# Mutating a minibinder against a Stentor thioredoxin-like protein

One isoleucine on the target lies against two of the binder's phenylalanines at once. It belongs to a largely helical site on a thioredoxin-like fold domain-containing protein from Stentor coeruleus, and the binder is an 82-residue minibinder. All structures here are predicted, and the changes in binding come from a computational model that scores those interfaces, not from measurement.

Target sequence: MEHVFGTQLIGHNGPVATSNVTFRYKLVYFSAKWCPLCKVFTSQLASFYSLVNSYEQIFEVLFVSYDRNKSDFNEYFNEMPWLAVKYEDRKRIGKLEKRFGVHDVPFLALIDDDGNIKSKDAKNDIITKGIRALNEWDAALYK

Starting binder: MIPADLLERLEKAAERHKSSQEELKRIKEAGDPEAIERFRKERGLTPLQLESMAYKGFSLEEFIAEQRPKLRRARRRHHHSQ

Predicted complex (target, then binder):
């Protein structure tokens, strides 16, 4: 986790230690404010996140920004309820793009506790299956 | 199939979400913009989360209803095989 994402993440209430991201499901979200499809999916993902995490947090999302400046990153991130990879760490974001094989945004991947990619299809799972996406993620992680 | 303890947490999530939706609906019907903003801040919601509160594309209740019988059947089959 920390080698892949850094030791600290951007949270809305200050930095969050990456080692504290221990929820059952962990998602990595590549997105940008300038992308209309991203804005649509971010709204859907925020709904899904709010609903599923209403009582206790079951999953977390790590936003990886393709925004072209920090101002756009801040505006877009303020709409999101989850965490973000440090925007200023552009080298890390470039390595994440290569690691995940990201060609298009929005892109959502499921990872395990070691940061290994378990699914690159998590966006389509939410769009086509709604809450049943949880069954797909659990199967990918735990058989 | 998700674990039984996770399903129990999702049941509580569905109840809390429904309660929040009902409260927000009452506040909006009262027409007090300051009350809407207090509701948002008290719950730590982003503006997008507040707007998505009424989104009906996901049903946690339907998911729970589907999972509960499967968990009961899996337990009965496991019992009979012992």
């Amino acid at each position: 986790m920390e080698h892949v994402f850094g030791t600290q993440l951007i949270g809305h209430n200050g930095p969050v230690a990456t080692s504290n991201v221990t929820f059952r499901y962990k998602l990595v979200y590549f997105s940008a404010k300038w992308c209309p499809l991203c804005k649509v999916f971010t709204s859907q993902l925020a709904s899904f996140y709010s609903l599923v995490n209403s009582y206790e947090q079951i999953f977390e999302v790590l936003f990886v920004s393709y925004d072209r400046n920090k101002s756009d990153f801040n505006e877009y991130f303020n709409e999101m309820p989850w965490l973000a990879v440090k925007y200023e760490d552009r080298k890390r974001i470039g390595k994440l793009e290569k690691r995940f094989g990201v060609h298009d945004v929005p892109f959502l991947a499921l990872i395990d506790d070691d940061g290994n990619i378990k699914s690159k299809d998590a966006k389509n799972d939410i769009i086509t299956k709604g809450i049943r996406a949880l069954n797909e993620w659990d199967a990918a992680l735990y058989k | 199939m998700i674990p039984a303890d996770l399903l129990e947490r999702l049941e509580k999530a569905a109840e809390r979400h429904k309660s929040s939706q009902e409260e927000l609906k009452r506040i909006k019907e009262a027409g007090d913009p300051e009350a809407i903003e207090r509701f948002r801040k008290e719950r730590g919601l982003t503006p997008l989360q507040l707007e998505s509160m009424a989104y009906k594309g996901f049903s946690l209740e339907e998911f729970i209803a589907e999972q509960r019988p499967k968990l009961r059947r899996a337990r009965r089959r496991h019992h009979h095989s012992q």

That isoleucine is target I131, and its partners are binder F58 and F63. Nearby, the binder's first helix runs along target residues 50 to 58, while its third helix lies against target residues 42 to 50. Mutations always refer to the binder. Each design is made from the best one so far, called the reference, and is compared with it.

Design 1. S52V replaces a serine in the third helix that rests against target S47 and hydrogen-bonds to it. Predicted binding is far weaker, and the starting design remains the reference. The model cannot place this variant reliably. Valine has no hydroxyl, so losing the hydrogen bond may be costly in this particular setting.

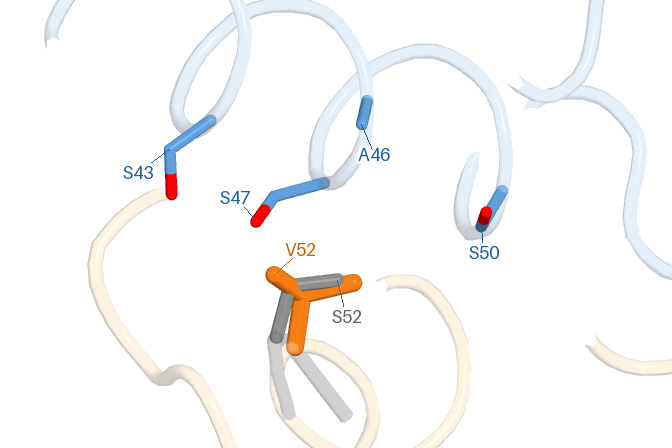
S52V is shown near target S43, A46, S47 and S50, with the old side chain gray, the new one orange and target residues blue. Dashes in these pictures mark polar contacts in a single prediction; some don't hold up in repeat predictions, and the text doesn't count them.

Design 2. L50V and E51K change neighbors in the third helix, neither of which keeps steady contact with the target. Predicted affinity increases, and both mutations enter the reference. The new side chains also stay clear of the target, although binder H17 gains a hydrogen bond to target S54. The effect is probably indirect, and it cannot be assigned to either mutation.

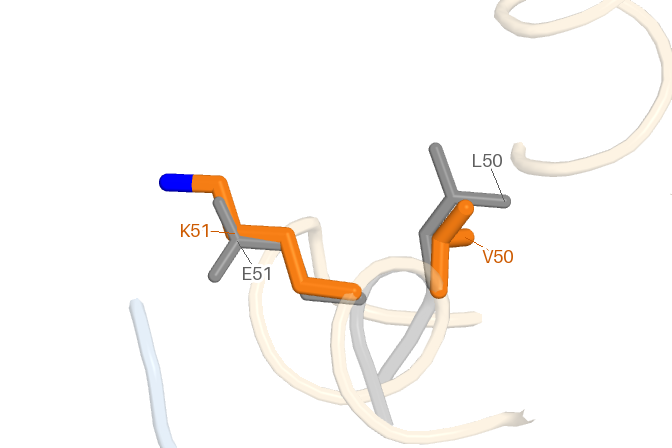
L50V and E51K are shown with no target residue near enough to draw.

Design 3. R9W, Y55E and E66D come together. Binder R9 forms a salt bridge with target E56, binder Y55 grazes target Q44 and S47, and binder E66 pairs with target R132. The design is inferior by the score and is dropped. W9 lies against target Y55, E56 and I58 but has no charge to offer, E55 makes no lasting contact, and D66 keeps the bridge to R132. Binder I2 shifts from target D138 to L134, L10 and A13 gain packing, and H17 loses its hydrogen bond. The added packing may not repay the lost polar interactions.

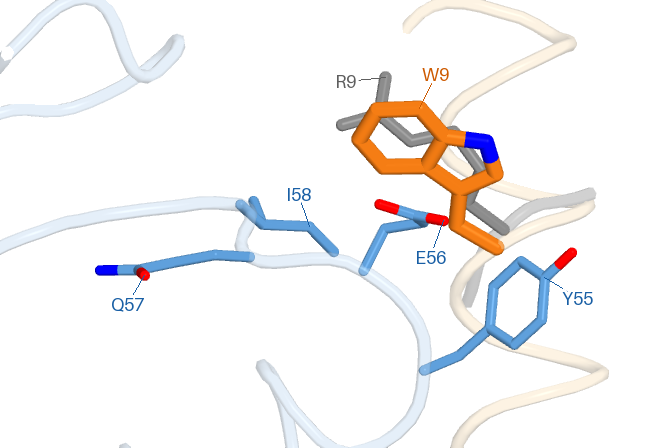
R9W is shown beside target Y55, E56, Q57 and I58.

Design 4. L6Y, T46Y and F58M alter three separate parts of the interface. L6 sits against target Y25 and I58, T46 touches target P81 and hydrogen-bonds to the backbone of target E79, and F58 nestles among target S47, F48, I126, G130 and I131. Predicted affinity decreases sharply, so the reference stands. No dependable complex emerges. The tyrosines may crowd sites that suit smaller residues, or flexible methionine may fill its hollow less well than a flat ring.

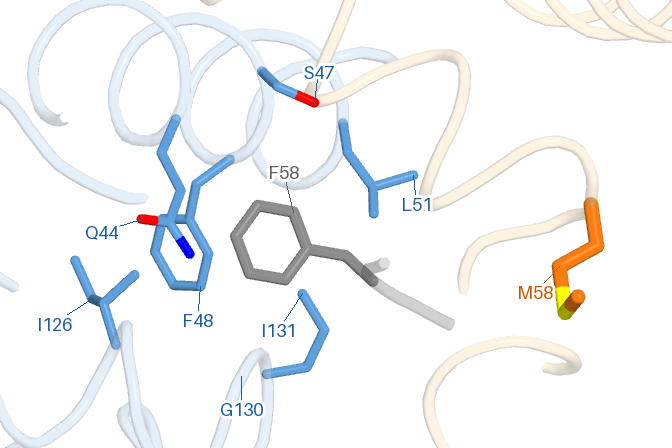
F58M, laid onto the earlier design's pose, is shown among target S47, F48, I126, G130 and I131.

Design 5. R9K, K12L and A13M all fall in the first helix. R9 pairs with target E56, K12 packs against and hydrogen-bonds to target Y55, and A13 lightly brushes target L51, V52, S54 and Y55. By the score this design is far inferior, and it is set aside. Its placement is uncertain. Lysine preserves the charge at position 9, so the likelier problems are leucine's inability to make the hydrogen bond and methionine's bulk in a close space.

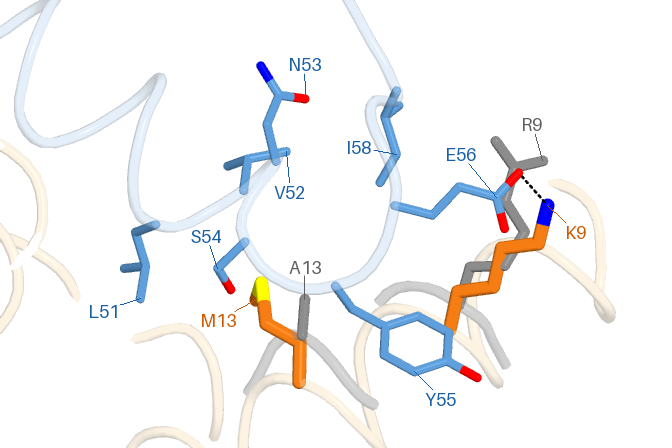
A13M and R9K are shown along target L51, V52, S54, Y55, E56 and I58.

Design 6. L45Y changes a loop leucine that only just reaches target S50. Predicted binding is stronger, and Y45 is carried forward. The tyrosine has no steady target contact, but binder H17 now also rests on target S50. The mutation is made alone and so earns the credit, though the contacts say little about why. A small adjustment in how the binder sits is one possibility.

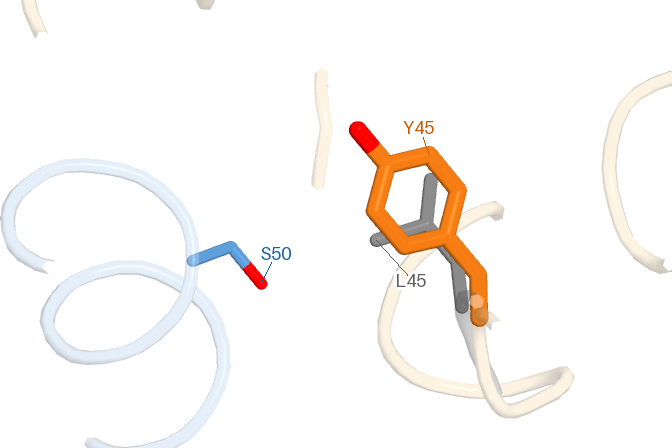
L45Y is shown near target S50.

Design 7. S52V is made again, now in a reference where the serine merely skims target S43, A46 and S47. Predicted affinity is essentially unchanged, and the serine stays. V52 settles against target S47. The contrast with design 1 may arise because the serine here has no hydrogen bond to lose. The same mutation can behave very differently once its surroundings change.

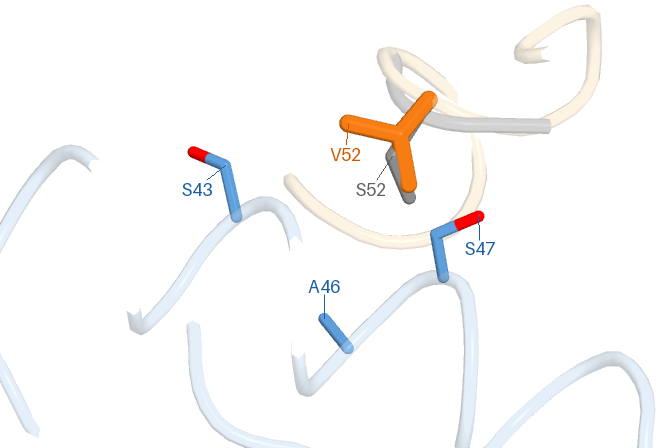
S52V is shown beside target S43, A46 and S47.

Design 8. F63N and E66K both lie in the fourth helix. F63 covers target I131, R132, L134 and N135, and E66 makes the salt bridge to R132. The result is much weaker predicted binding, and neither mutation is kept. The model finds no trustworthy arrangement. Asparagine removes a broad nonpolar surface, while lysine puts a positive charge beside an arginine, so either could be responsible.

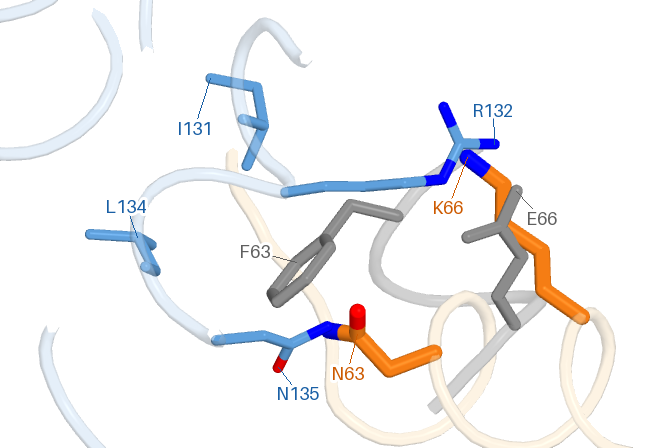
F63N and E66K, laid onto the earlier design's pose, are shown facing target I131, R132, L134 and N135.

Design 9. R9K and R16I replace the arginine that pairs with target E56 and the one that leans on target S54. The design is level with the reference by the score and is not adopted. K9 retains the salt bridge and lies along target Y55 and I58, while I16 touches target S54 and Y55. Binder L10 loses contact with target I58. Small gains and losses may be cancelling.

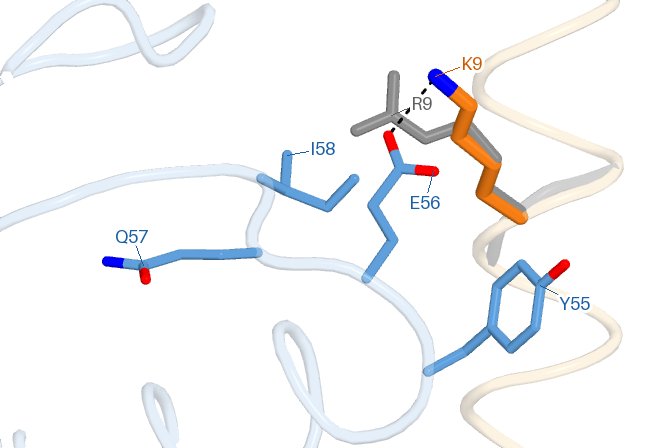
R9K is shown next to target Y55, E56, Q57 and I58.

Design 10. R9W and E66Y put aromatic rings in place of the residues that form salt bridges with target E56 and R132. Predicted affinity decreases greatly, and the reference is retained. No convincing docked structure results. Design 3 also carries W9 but keeps an acid at position 66 and suffers less. This suggests that losing both charge pairs is especially costly, though the two designs differ in other ways too.

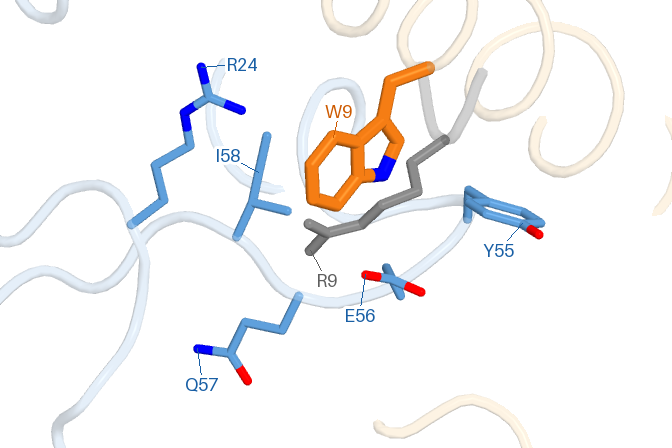
R9W is shown with target R24, Y55, E56, Q57 and I58.

Design 11. A13V, F63I and E66K change the alanine that skirts target L51 to Y55, the ring over target I131 and L134, and the partner of target R132. Far inferior by the score, this design is discarded. Its position on the target is unresolved. Isoleucine keeps position 63 nonpolar, yet that does not rescue the combination. E66K is shared with design 8, so charge repulsion could explain both results without showing that position 63 needs a ring.

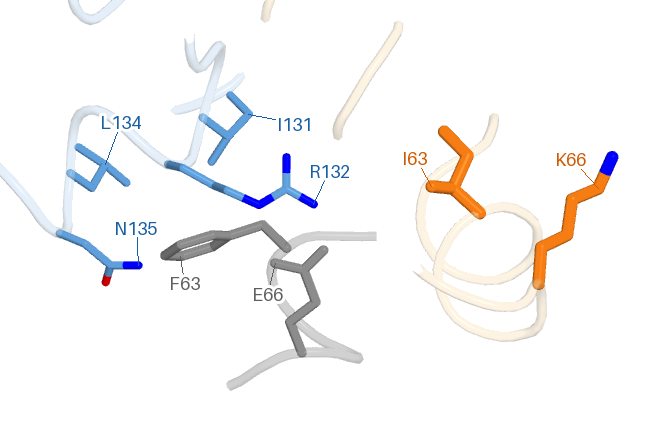
F63I and E66K, laid onto the earlier design's pose, are shown near target I131, R132, L134 and N135.

Design 12. R16I alone replaces the arginine resting on target S54. Predicted binding hardly moves, and R16 remains. The isoleucine contacts target S54 and Y55, and binder R9 picks up a contact with that same tyrosine. Position 16 appears to supply packing that either side chain can provide, with little need for a charge.

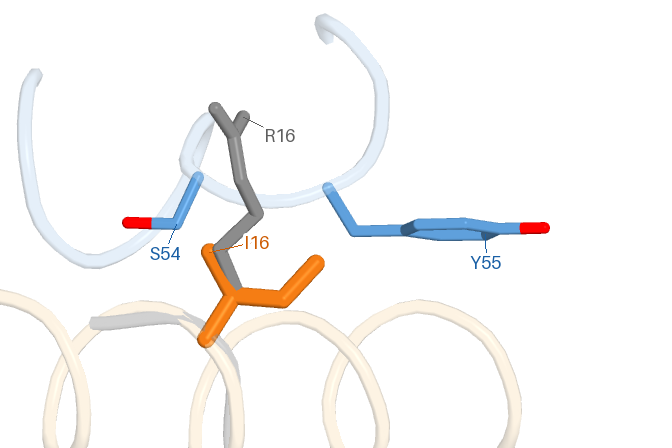
R16I is shown against target S54 and Y55.

Design 13. R9K alone changes the partner of target E56. The score puts it about even with the reference, which is kept. As in design 9, lysine holds the salt bridge and touches target Y55 and I58, while binder L10 lets go of I58. Either positive side chain seems to serve. This also points to K12L, A13M or both as the source of the loss in design 5.

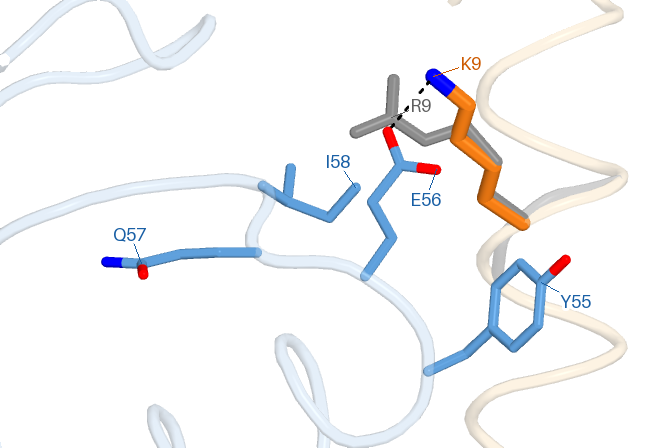
R9K is shown alongside target Y55, E56, Q57 and I58.

Design 14. L6P, K12V and Q67G replace the leucine on target Y25 and I58, the lysine bonded to target Y55, and a glutamine at the fringe of target N135. Predicted binding is much weaker, so none is carried forward. The complex cannot be modelled with confidence. Proline lacks the backbone NH used in helical hydrogen bonding, glycine loosens helices, and valine favors strands. Damage to the binder's own fold may therefore add to any lost contacts.

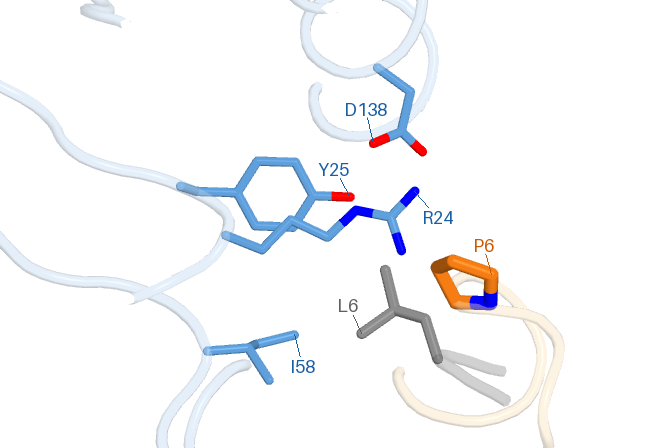
L6P is shown near target R24, Y25, I58 and D138.

Design 15. H17N and K70A change a histidine that lies on target S50 and L51 and hydrogen-bonds to target S54, and a lysine with no steady target contact. Predicted affinity decreases, leaving the reference in place. N17 retains only the contact with L51, and A70 stays off the target. Binder I2 gains contact with target L134, as does binder S52 with target S47. The loss of the histidine's reach and ring surface is the likelier cause, although K70A is not tested separately.

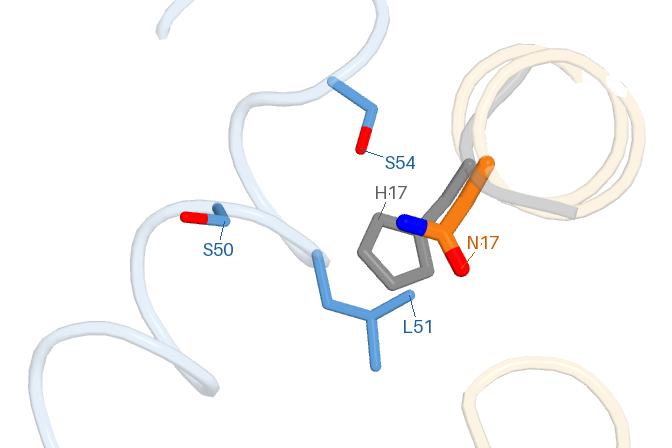
H17N is shown beside target S50, L51 and S54.

Design 16. I2K and Q67E alter an isoleucine lying against target D138 and the glutamine that grazes target N135. The design proves far inferior by the score and is not kept. The model settles on no reliable binding mode, and the old contacts do not explain so large a loss. A lysine near an aspartate might look attractive, but nearby opposite charges do not guarantee a useful salt bridge.

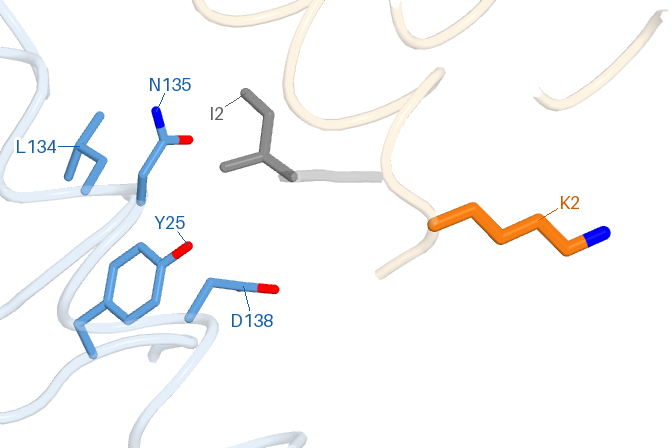
I2K, laid onto the earlier design's pose, is shown near target Y25, L134, N135 and D138.

Design 17. S20R, S52V and A54G come together. Binder S20 and A54 have no steady target contacts, and S52 only brushes target S43, A46 and S47. Predicted affinity increases, and all three mutations join the reference. V52 now rests on both target A46 and S47, while R20 and G54 remain off the target. Because S52V alone is neutral in design 7, the gain seems to require at least one of its companions. Glycine might let the adjoining loop relax and seat the valine better.

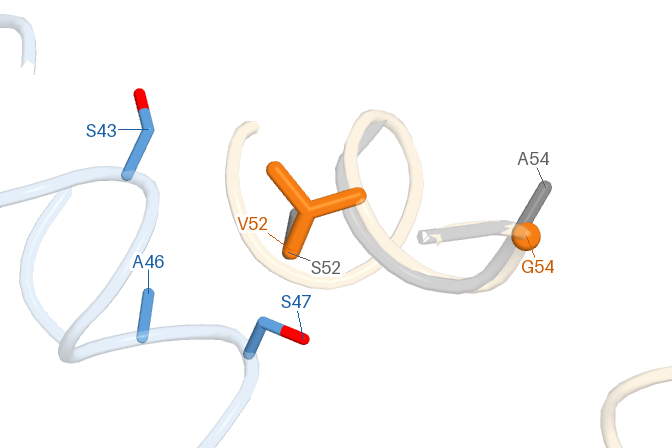
S52V and A54G are shown near target S43, A46 and S47.

Design 18. M1N and L10N replace a terminal methionine that skims target N135 and D138, and a leucine packed against target I58 and L134. Predicted binding is far weaker, and the reference holds. No well-defined complex is obtained. L10N is the stronger suspect, since an amide between two nonpolar side chains would give up water without finding hydrogen-bond partners.

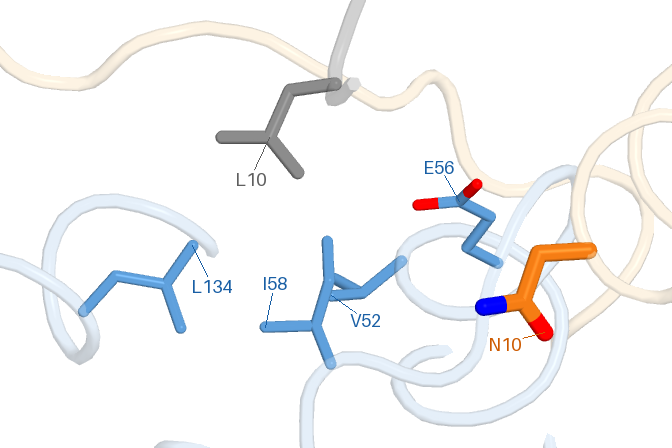
L10N, laid onto the earlier design's pose, is shown among target V52, E56, I58 and L134.

Design 19. L48F and L60K change two interface leucines. L48 fits against target T42, S43, A46 and E79, with a backbone hydrogen bond to E79, and L60 rests on target L51. Predicted affinity decreases steeply, and both mutations are rejected. The binder's placement becomes unreliable. Phenylalanine may be too large for the first site, and lysine may be too polar for the second.

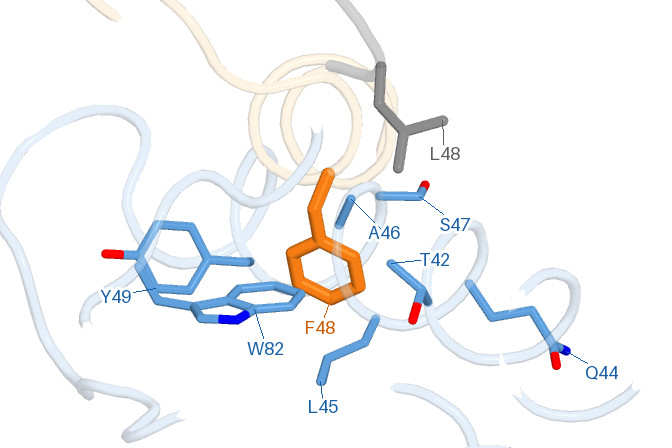
L48F, laid onto the earlier design's pose, is shown near target T42, Q44, L45, A46, S47, Y49 and W82.

The best design overall is design 17, which carries S20R, L45Y, L50V, E51K, S52V and A54G. Its interface is predicted with confidence, and its predicted binding is far stronger than that of the starting design. Of the six new residues, only V52 steadily touches the target.

Final binder: MIPADLLERLEKAAERHKSRQEELKRIKEAGDPEAIERFRKERGYTPLQVKVMGYKGFSLEEFIAEQRPKLRRARRRHHHSQ

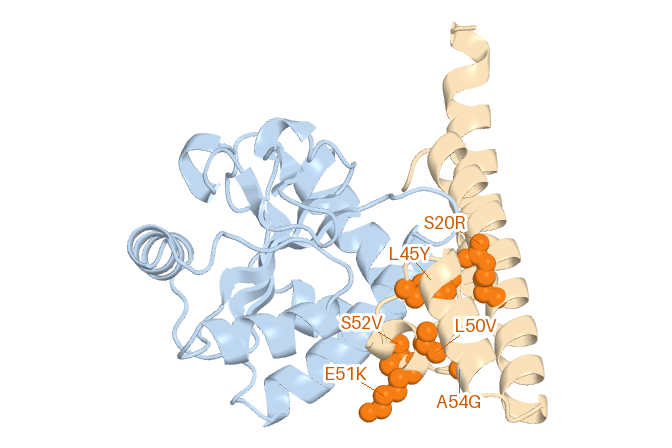
The final complex is shown with the target pale blue, the binder pale orange and the side chains that differ from the start as orange spheres.

For this target, the predictions favor preserving a spread of nonpolar contacts. Binder F58 and F63 cover the patch around target I131, L6 and L10 meet target Y25, I58 and L134, L48 fits beside target A46, and L60 covers target L51. These positions are only mutated in combinations, so their individual importance is inferred.

Around them, the predictions favor arginine or lysine at binder position 9 for target E56, an acid at 66 for target R132, and histidine at 17 for target S50, L51 and S54. The best design also keeps I2, K12, a small residue at 13, and the hydrogen bonds from T46 to the backbone of target E79 and from Q49 to target S50. Position 16 accepts arginine or isoleucine, while valine at 52 depends on its context.

The predictions argue against polar residues on the nonpolar patches, extra bulk in close-fitting sites, a positive charge facing target R132, and helix-breaking residues within the contact helices. Every gain in predicted affinity involves positions with little or no direct contact, so these are the places the predictions favor for further changes.